# Substitutions in a minibinder against a GAF domain-containing protein

## The starting interface

The starting design is a helical minibinder of 67 residues, and its target is a GAF domain-containing protein from Planctomycetota, possibly represented here by a single domain. Every structure and binding outcome described below is predicted by computation rather than measured.

Target sequence: MTPNRRAAHSALLAELDDSSSGRMLDPLEYFVETAWRHLAPTGVSWLGFYRWDPAADSLVLAARRDRPACSPIGLHGVCGQSLTLGRTRIVADVGELGSDYVACDARDRSEIVIPAVWGTPGAHPANLVLDLDSFEPAGFDDDDDRALREALARARITPVAQGSACHGPLLPQ

Starting design: MKEEFIKEFEEKLKELNELAKKHPEIFSEAEIEWVRWILENRTDYISRSSLKNIEFSLKMAKKRAKR

The two are predicted to dock like this:
Amino acid sequence: MTPNRRAAHSALLAELDDSSSGRMLDPLEYFVETAWRHLAPTGVSWLGFYRWDPAADSLVLAARRDRPACSPIGLHGVCGQSLTLGRTRIVADVGELGSDYVACDARDRSEIVIPAVWGTPGAHPANLVLDLDSFEPAGFDDDDDRALREALARARITPVAQGSACHGPLLPQ
Amino acid sequence: MKEEFIKEFEEKLKELNELAKKHPEIFSEAEIEWVRWILENRTDYISRSSLKNIEFSLKMAKKRAKR
Repeated sequence: MTPNRRAAHSALLAELDDSSSGRMLDPLEYFVETAWRHLAPTGVSWLGFYRWDPAADSLVLAARRDRPACSPIGLHGVCGQSLTLGRTRIVADVGELGSDYVACDARDRSEIVIPAVWGTPGAHPANLVLDLDSFEPAGFDDDDDRALREALARARITPVAQGSACHGPLLPQ
Repeated sequence: MKEEFIKEFEEKLKELNELAKKHPEIFSEAEIEWVRWILENRTDYISRSSLKNIEFSLKMAKKRAKR
């Protein structure tokens, strides 16, 4: 993790502590807005939440910055894998995932997906995922995972307990 | 990029767009924004991954229309 990214994570955590009162945004929108301001200058190209839809057993976009993204998405991609495994997925190069990989933006090269619970859990270990992309390969690592999980917890969005993140193209379907 | 693939992509995108225009009530704001975004930025999104997303969106929208 770069010094700029580390500093941005620290600033994000500090702002989440300070701003618990007086805000008018939905908690997911507030998190995405705040995280985008700190992390976009460090090479994050997109970030957002997908929420599990139990009726369709799919993921629906709940909040995002800065551009539109696909919705709904199935559970076979990196987001769905994180949701169903209950583990962070870190992909250093999405181009190595093969032709069956589902991405909303072909320019994205790397991705981190962090599973969480918002409200009442359902049939999967998670019912929410935080998804971050970068146009650069290897844009995220275990330090990003730890910092983002702490940020989620500060925002009262419960990250799924895990031993370690899942790296690489482990998830053929 | 294969010509047959581009044709398939364009046909599915057109189908999704026409469905969203005719029945906006079965689409979320996020889906409508994404369809508009792809139409405006088409050359950046012609890929097997985007085609799979479009096909999934169509499948789910048709299921919602049936309930």

The binder lays its second and third helices against a target loop running from Arg67 to Gly74. From helix 2, Ala30 touches the target's Leu61, Glu31 rests on Ser71 and Pro72, and Glu33 forms a salt bridge with the target's Arg64. The binder's Trp34 and Trp37 cover the target from Arg67 to Cys70.

From helix 3, Phe56 and Met60 meet the target around Pro72. The binder's Ser49, Lys52 and Asn53 reach a second target loop, near Val102 and Ala103.

Each trial is compared with the parent, the best design up to that point. Substituted positions always belong to the binder.

## The contacts at Cys70 and Leu61

Trial 1 places tyrosine in place of Thr43 and glutamate in place of Asn53. Thr43, in helix 2, has no steady target contact, while Asn53 lies against the target's Cys70 and hydrogen-bonds to the backbone of Ala103. Predicted binding is weaker.

Tyr43 also makes no steady contact. Glu53 keeps Cys70 but loses the hydrogen bond, and the binder's Ser49 and Lys52 let go of Ala103 and Val102, respectively. A negative charge may be unwelcome beside this loop, although the two substitutions cannot be judged separately.

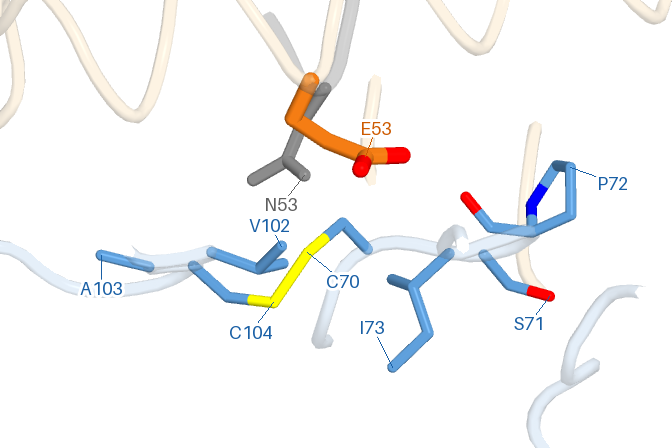
Glutamate in place of Asn53 near the target's Cys70, Val102 and Ala103, with the old side chain in gray, the new one in orange and target residues in blue. Here and below, any dashes link polar atoms that lie close in one sampled model; the text counts only contacts that most of the models share.

Trial 2 combines leucine in place of Ala30, which touches the target's Leu61, with alanine in place of Asn53, the partner of Cys70 and Ala103. This design ranks better and becomes the parent.

Leu30 reaches both Leu61 and Ala62 on a target strand, plausibly burying more nonpolar surface. Ala53 stays on Cys70 without the hydrogen bond to Ala103. Elsewhere, the binder's Tyr45 gains a hydrogen bond to the target's Asp105, while Glu31 loses contact with Pro72 and Lys52 loses a salt bridge to Asp100. This trial alone cannot divide the credit.

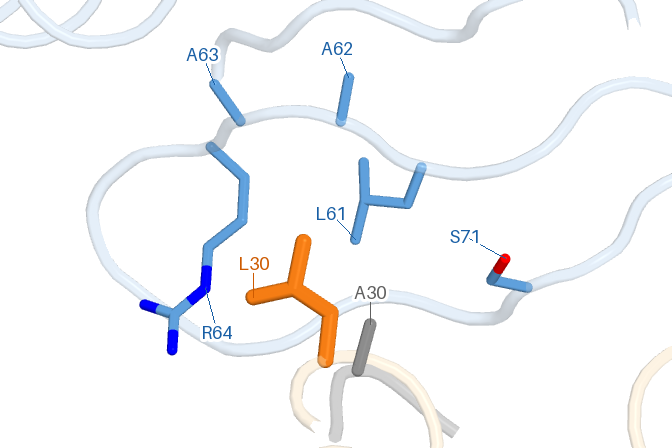
Leucine in place of Ala30, beside the target's Leu61 and Ala62.

Trial 3 restores alanine in place of Leu30, which spans the target's Leu61 and Ala62, and leaves Ala53 as it is. The reversion is predicted to impair binding.

Ala30 reaches only Leu61, and the binder's Ser49 loses its hydrogen bond to Ala103. New contacts with the target's Pro72, Cys104 and Arg107 do not compensate. The comparison isolates a benefit from Leu30, probably through its longer hydrophobic reach, but leaves the contribution of Ala53 unknown.

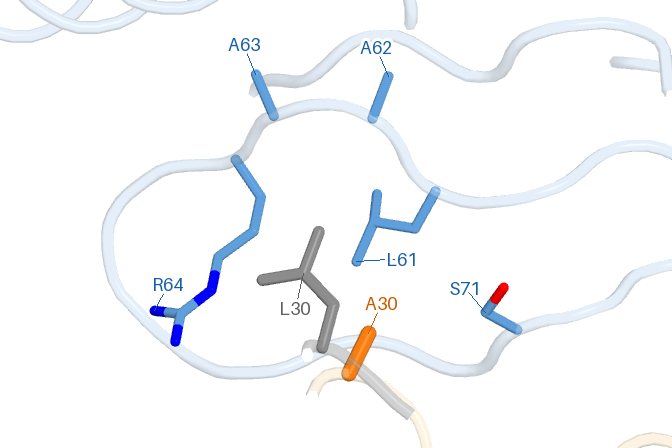
Alanine in place of Leu30, with the target's Leu61 and Ala62 nearby.

## The loop from Arg67 to Gly74

In trial 4, tyrosine stands in place of Trp37, whose rings rest on the target's Arg67 and Pro68. Predicted binding is essentially unchanged, and the parent is retained. Tyr37 keeps Pro68 but no longer meets Arg67, which suggests that the arginine contact adds little.

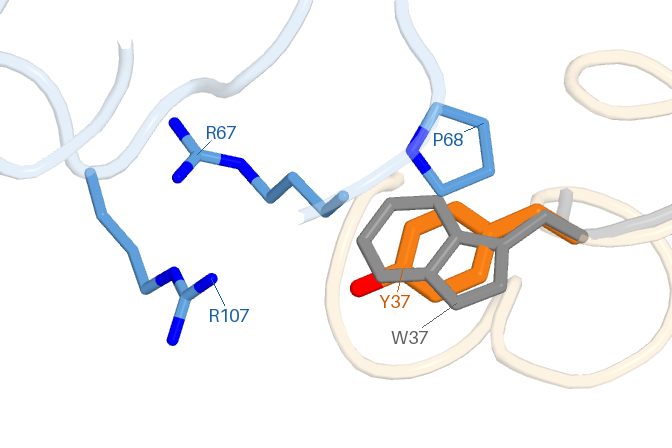
Tyrosine in place of Trp37, near the target's Arg67 and Pro68.

Trial 5 puts threonine in place of Glu31, which lies against the target's Ser71. The result is a far poorer predicted binder.

Thr31 hydrogen-bonds to the backbone of Ser71. In helix 3, the hydrogen bond to the target's Ala103 passes from Ser49 to Ser50, and Ser49 now touches Val102, hinting at a shifted binder. These contacts do not readily explain so large a loss. Threonine is shorter than glutamate, uncharged and less suited to a helix, and any of these differences could matter.

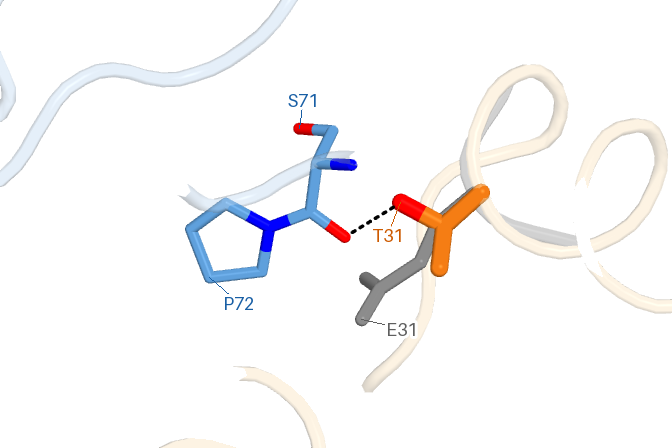
Threonine in place of Glu31, beside the target's Ser71 and Pro72.

Trial 6 has leucine in place of Phe56, whose ring covers the target's Ser58, Pro72, Ile73 and Gly74. Predicted binding is much weaker. Leu56 holds Pro72 and Ile73 but misses Ser58 and Gly74. Hydrophobicity alone seems insufficient here: a broad, flat ring can lie across proline and the exposed backbone of glycine in a way that a smaller, branched side chain cannot.

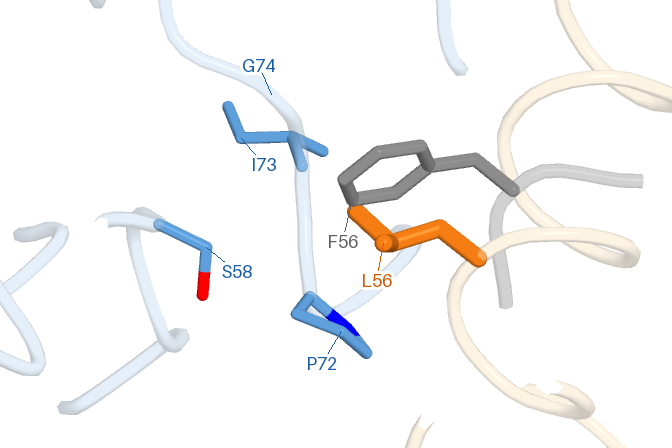
Leucine in place of Phe56, among the target's Ser58, Pro72, Ile73 and Gly74.

Trial 7 introduces glutamine in place of Glu33, which forms a salt bridge with the target's Arg64 and touches Pro68. The variant ranks about level with the parent and is not carried forward. Gln33 hydrogen-bonds to the same arginine and keeps Pro68, so a neutral polar partner appears to serve as well as a charged one.

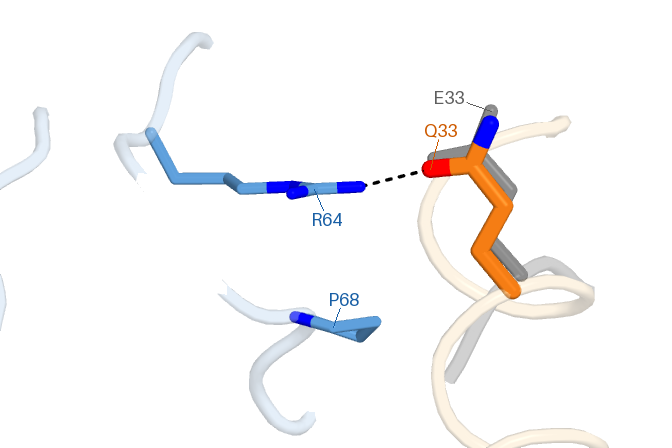
Glutamine in place of Glu33, with the target's Arg64 and Pro68.

## The edge beside Ala103 and the contacts at Ser71

Trial 8 sets arginine in place of Ser50, a helix 3 residue that only grazes the target's Ala103 and Cys104. Predicted binding hardly moves, so Ser50 stays.

Arg50 lies along Cys104 and Asp105, hydrogen-bonding to the backbone of the former and forming a salt bridge with the latter. Meanwhile, the binder's Tyr45 loses its hydrogen bond to Asp105. One partner may simply displace another, and the cost of stripping water from charged groups may offset the rest.

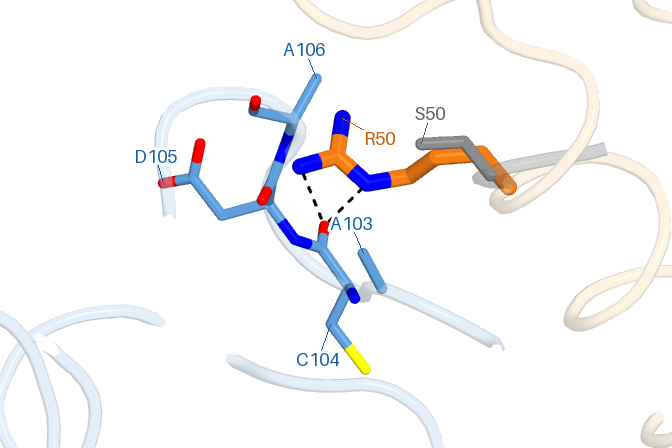
Arginine in place of Ser50, near the target's Ala103, Cys104 and Asp105.

Trial 9 tests leucine in place of Glu31, the neighbor of the target's Ser71. The design ranks far worse. It cannot be placed on the target with confidence, so there are no reliable new contacts to interpret. Leucine favors helices, so helix preference alone is unlikely to explain both this result and that of threonine. The reach or charge of glutamate is a likelier requirement.

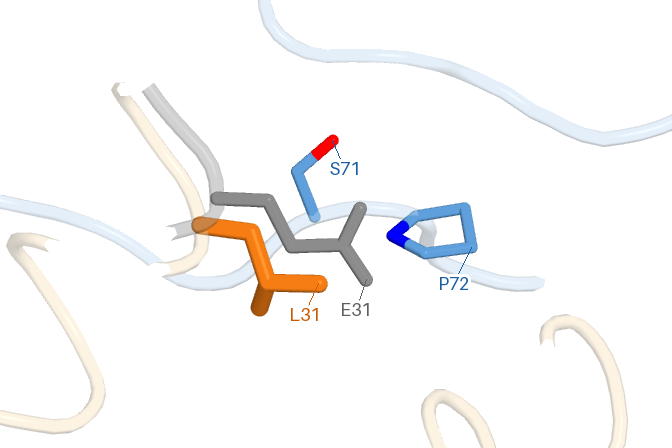
Leucine in place of Glu31, shown with the target's Ser71 and Pro72.

Trial 10 pairs proline in place of Ser47 with aspartate in place of Ser49. Ser47, in the loop before helix 3, brushes the target's Ala106, and Ser49 hydrogen-bonds to the backbone of Ala103. Together the substitutions are predicted to weaken binding.

Pro47 settles against Ala106, and Asp49 touches Ala103 without the hydrogen bond. The binder's Tyr45 also loses its hold on Asp105. Aspartate normally cannot donate a hydrogen bond as serine does, and proline may restrict the binder's loop, but neither effect is isolated.

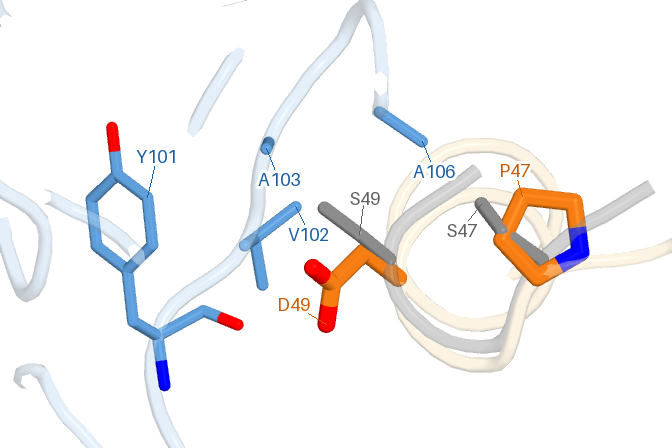
Proline in place of Ser47 and aspartate in place of Ser49, near the target's Val102, Ala103 and Ala106.

In trial 11, alanine goes in place of Ser57, which hydrogen-bonds from helix 3 to the backbone of the target's Ser71. Predicted binding is stronger, and this design becomes the parent.

Ala57 makes only slight contact with Ser71 and Pro72, but the binder's Glu31 now hydrogen-bonds to Ser71. Removing the hydroxyl may let the glutamate settle into a better arrangement, and alanine may also stabilize the helix.

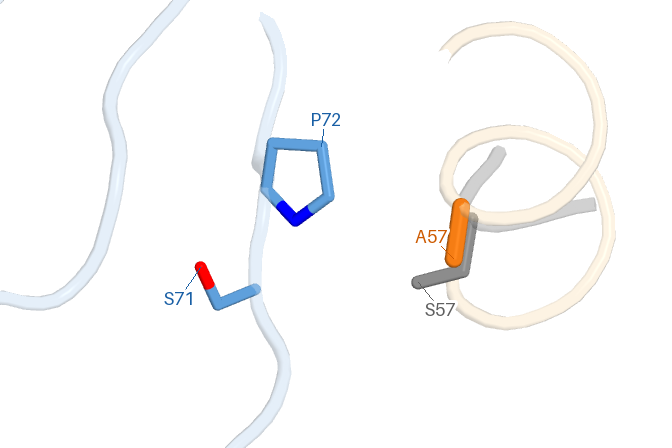
Alanine in place of Ser57, beside the target's Ser71 and Pro72.

## Helix 3 and the flanks of the interface

Trial 12 places glycine in place of both Ala53 and Phe56. The alanine rests on the target's Cys70, and the phenylalanine covers Ser58 and the stretch from Pro72 to Gly74. The pair is predicted to impair binding severely.

Gly53 scarcely reaches Cys70 and Val102, and Gly56 only skims Pro72. Losing the ring is probably costly, as in trial 6, but the missing methyl group and a more flexible helix could also contribute.

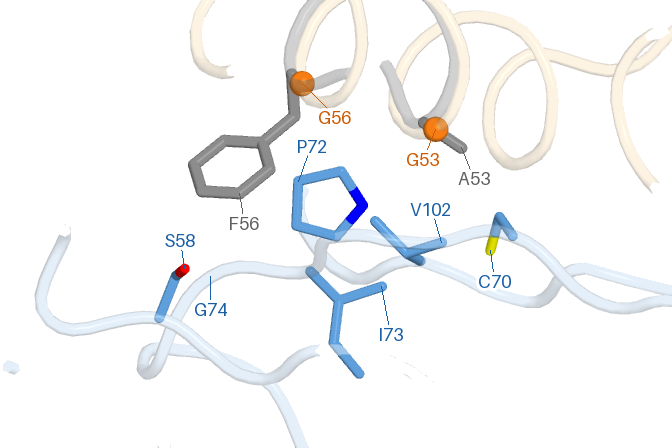
Glycine in place of Ala53 and Phe56, facing the target's Cys70, Pro72, Ile73 and Gly74.

Trial 13 puts tyrosine in place of Ile46, a loop residue with no steady target contact. The variant is a better predicted binder and takes over as the parent. Tyr46 makes no steady contact either, so the interface does not explain the gain. An effect on the binder's own loop is possible.

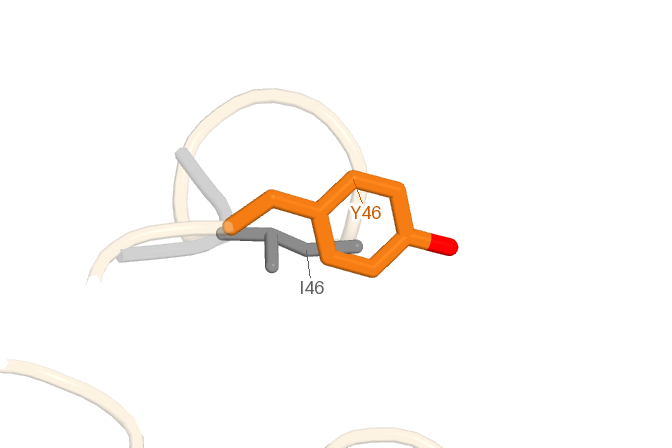
Tyrosine in place of Ile46, with no target residue close enough to be drawn.

Trial 14 has glutamate in place of Trp37, which covers the target's Arg67 and Pro68. The ranking is much the same, and tryptophan is kept. Glu37 touches Pro68 but forms no salt bridge with Arg67. Taken with the tyrosine variant, this suggests a permissive position that does not need an aromatic ring.

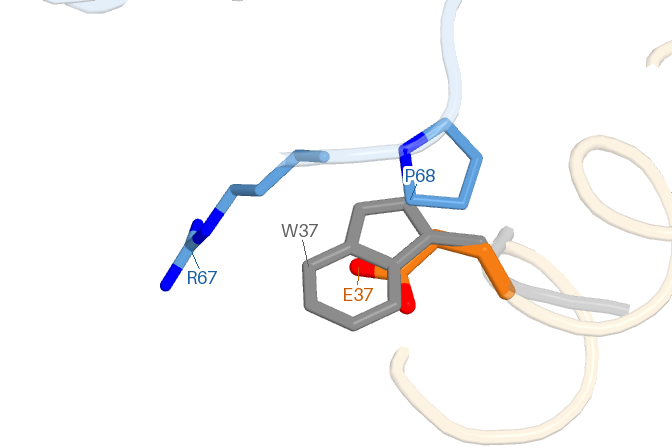
Glutamate in place of Trp37, near the target's Arg67 and Pro68.

Trial 15 introduces asparagine in place of the binder's Arg64, which lightly touches the target's Val60 and Pro72 from late in helix 3. Predicted binding weakens.

Asn64 has no steady target contact, while the binder's Tyr45 gains one with Cys104. So small a change at the interface explains little. The lost positive charge or asparagine's weaker preference for helices may be responsible.

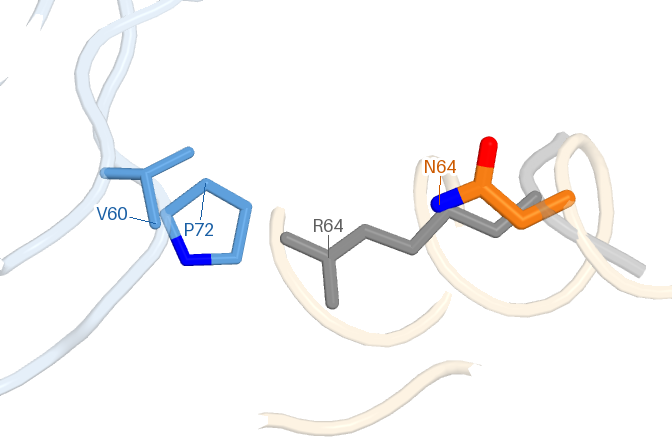
Asparagine in place of the binder's Arg64, shown with the target's Val60 and Pro72.

## Helix 2 at Ser71 and Leu61

Trial 16 combines proline in place of Glu31 with phenylalanine in place of Tyr45. In this parent, Glu31 rests on and hydrogen-bonds to the target's Ser71, and Tyr45 only brushes Cys104 and Asp105. The combination ranks far worse.

The predicted placement is too uncertain to assign contacts to either residue. Proline removes the carboxylate and may distort helix 2, which fits the earlier sensitivity of position 31, though a contribution from Phe45 cannot be excluded.

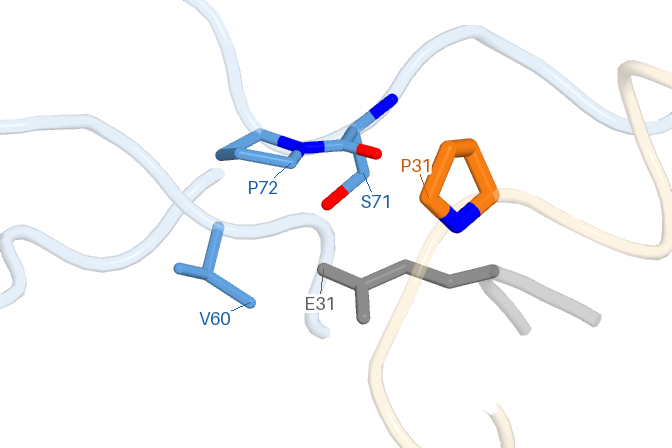
Proline in place of Glu31, shown with the target's Val60, Ser71 and Pro72.

Trial 17 sets valine in place of Leu30, the contact for the target's Leu61 and Ala62. The substitution is predicted to weaken binding greatly.

Val30 reaches only Leu61. The hydrogen bonds from the binder's Glu31 to Ser71 and from Ser49 to Ala103 both disappear, despite added contacts with the target's Pro68, Pro72 and Arg107. Like alanine, valine appears too short, and its branching next to the backbone may also fit the helix poorly.

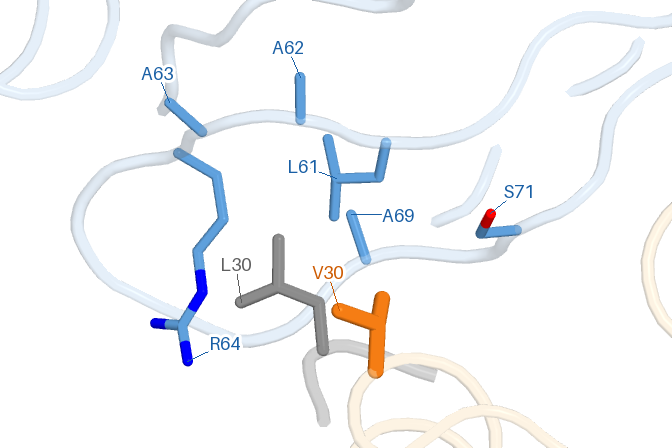
Valine in place of Leu30, beside the target's Leu61 and Ala62.

## The resulting interface

The best design is that of trial 13, which carries Leu30, Tyr46, Ala53 and Ala57. It ranks far better than the starting design, and its interface is predicted with confidence.

Final design: MKEEFIKEFEEKLKELNELAKKHPEIFSELEIEWVRWILENRTDYYSRSSLKAIEFALKMAKKRAKR

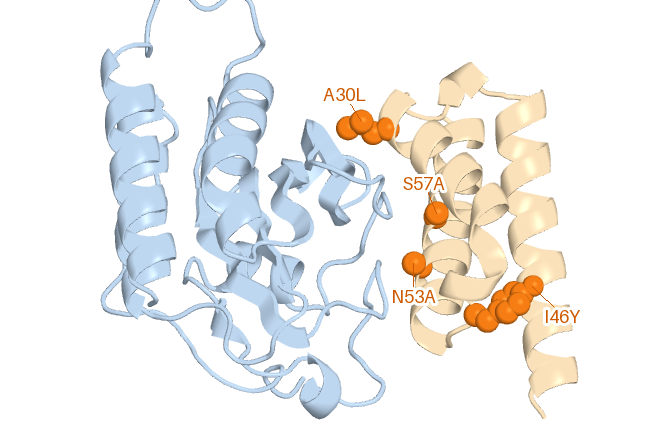
The whole final complex, with the target in pale blue, the binder in pale orange and the side chains that differ from the start as orange spheres.

The predictions favor a binder anchored by a leucine at position 30, long enough to span the target's Leu61 and Ala62, a glutamate at 31 facing Ser71, and a broad aromatic ring at 56 over Ser58 and Pro72 to Gly74. The binder's Trp34, on Pro68 to Cys70, and Met60, on Pro72, persist in the interface but are untested.

Around these anchors, the predictions prefer alanine to serine at 57, tyrosine to isoleucine at 46 and arginine to asparagine at 64. Alanine on Cys70 is acceptable at 53. Serine is worth keeping at 49, since its hydrogen bond to the target's Ala103 is lost in several poorer predicted binders. Positions 33, 37 and 50 tolerate the substitutions tried, and an added salt bridge at 50 brings no predicted gain.

The predictions argue against shorter side chains at 30, against replacing the glutamate at 31 and against removing the ring at 56. They also disfavor acidic residues at 49 and 53, though more tentatively, because each is tested only alongside another substitution.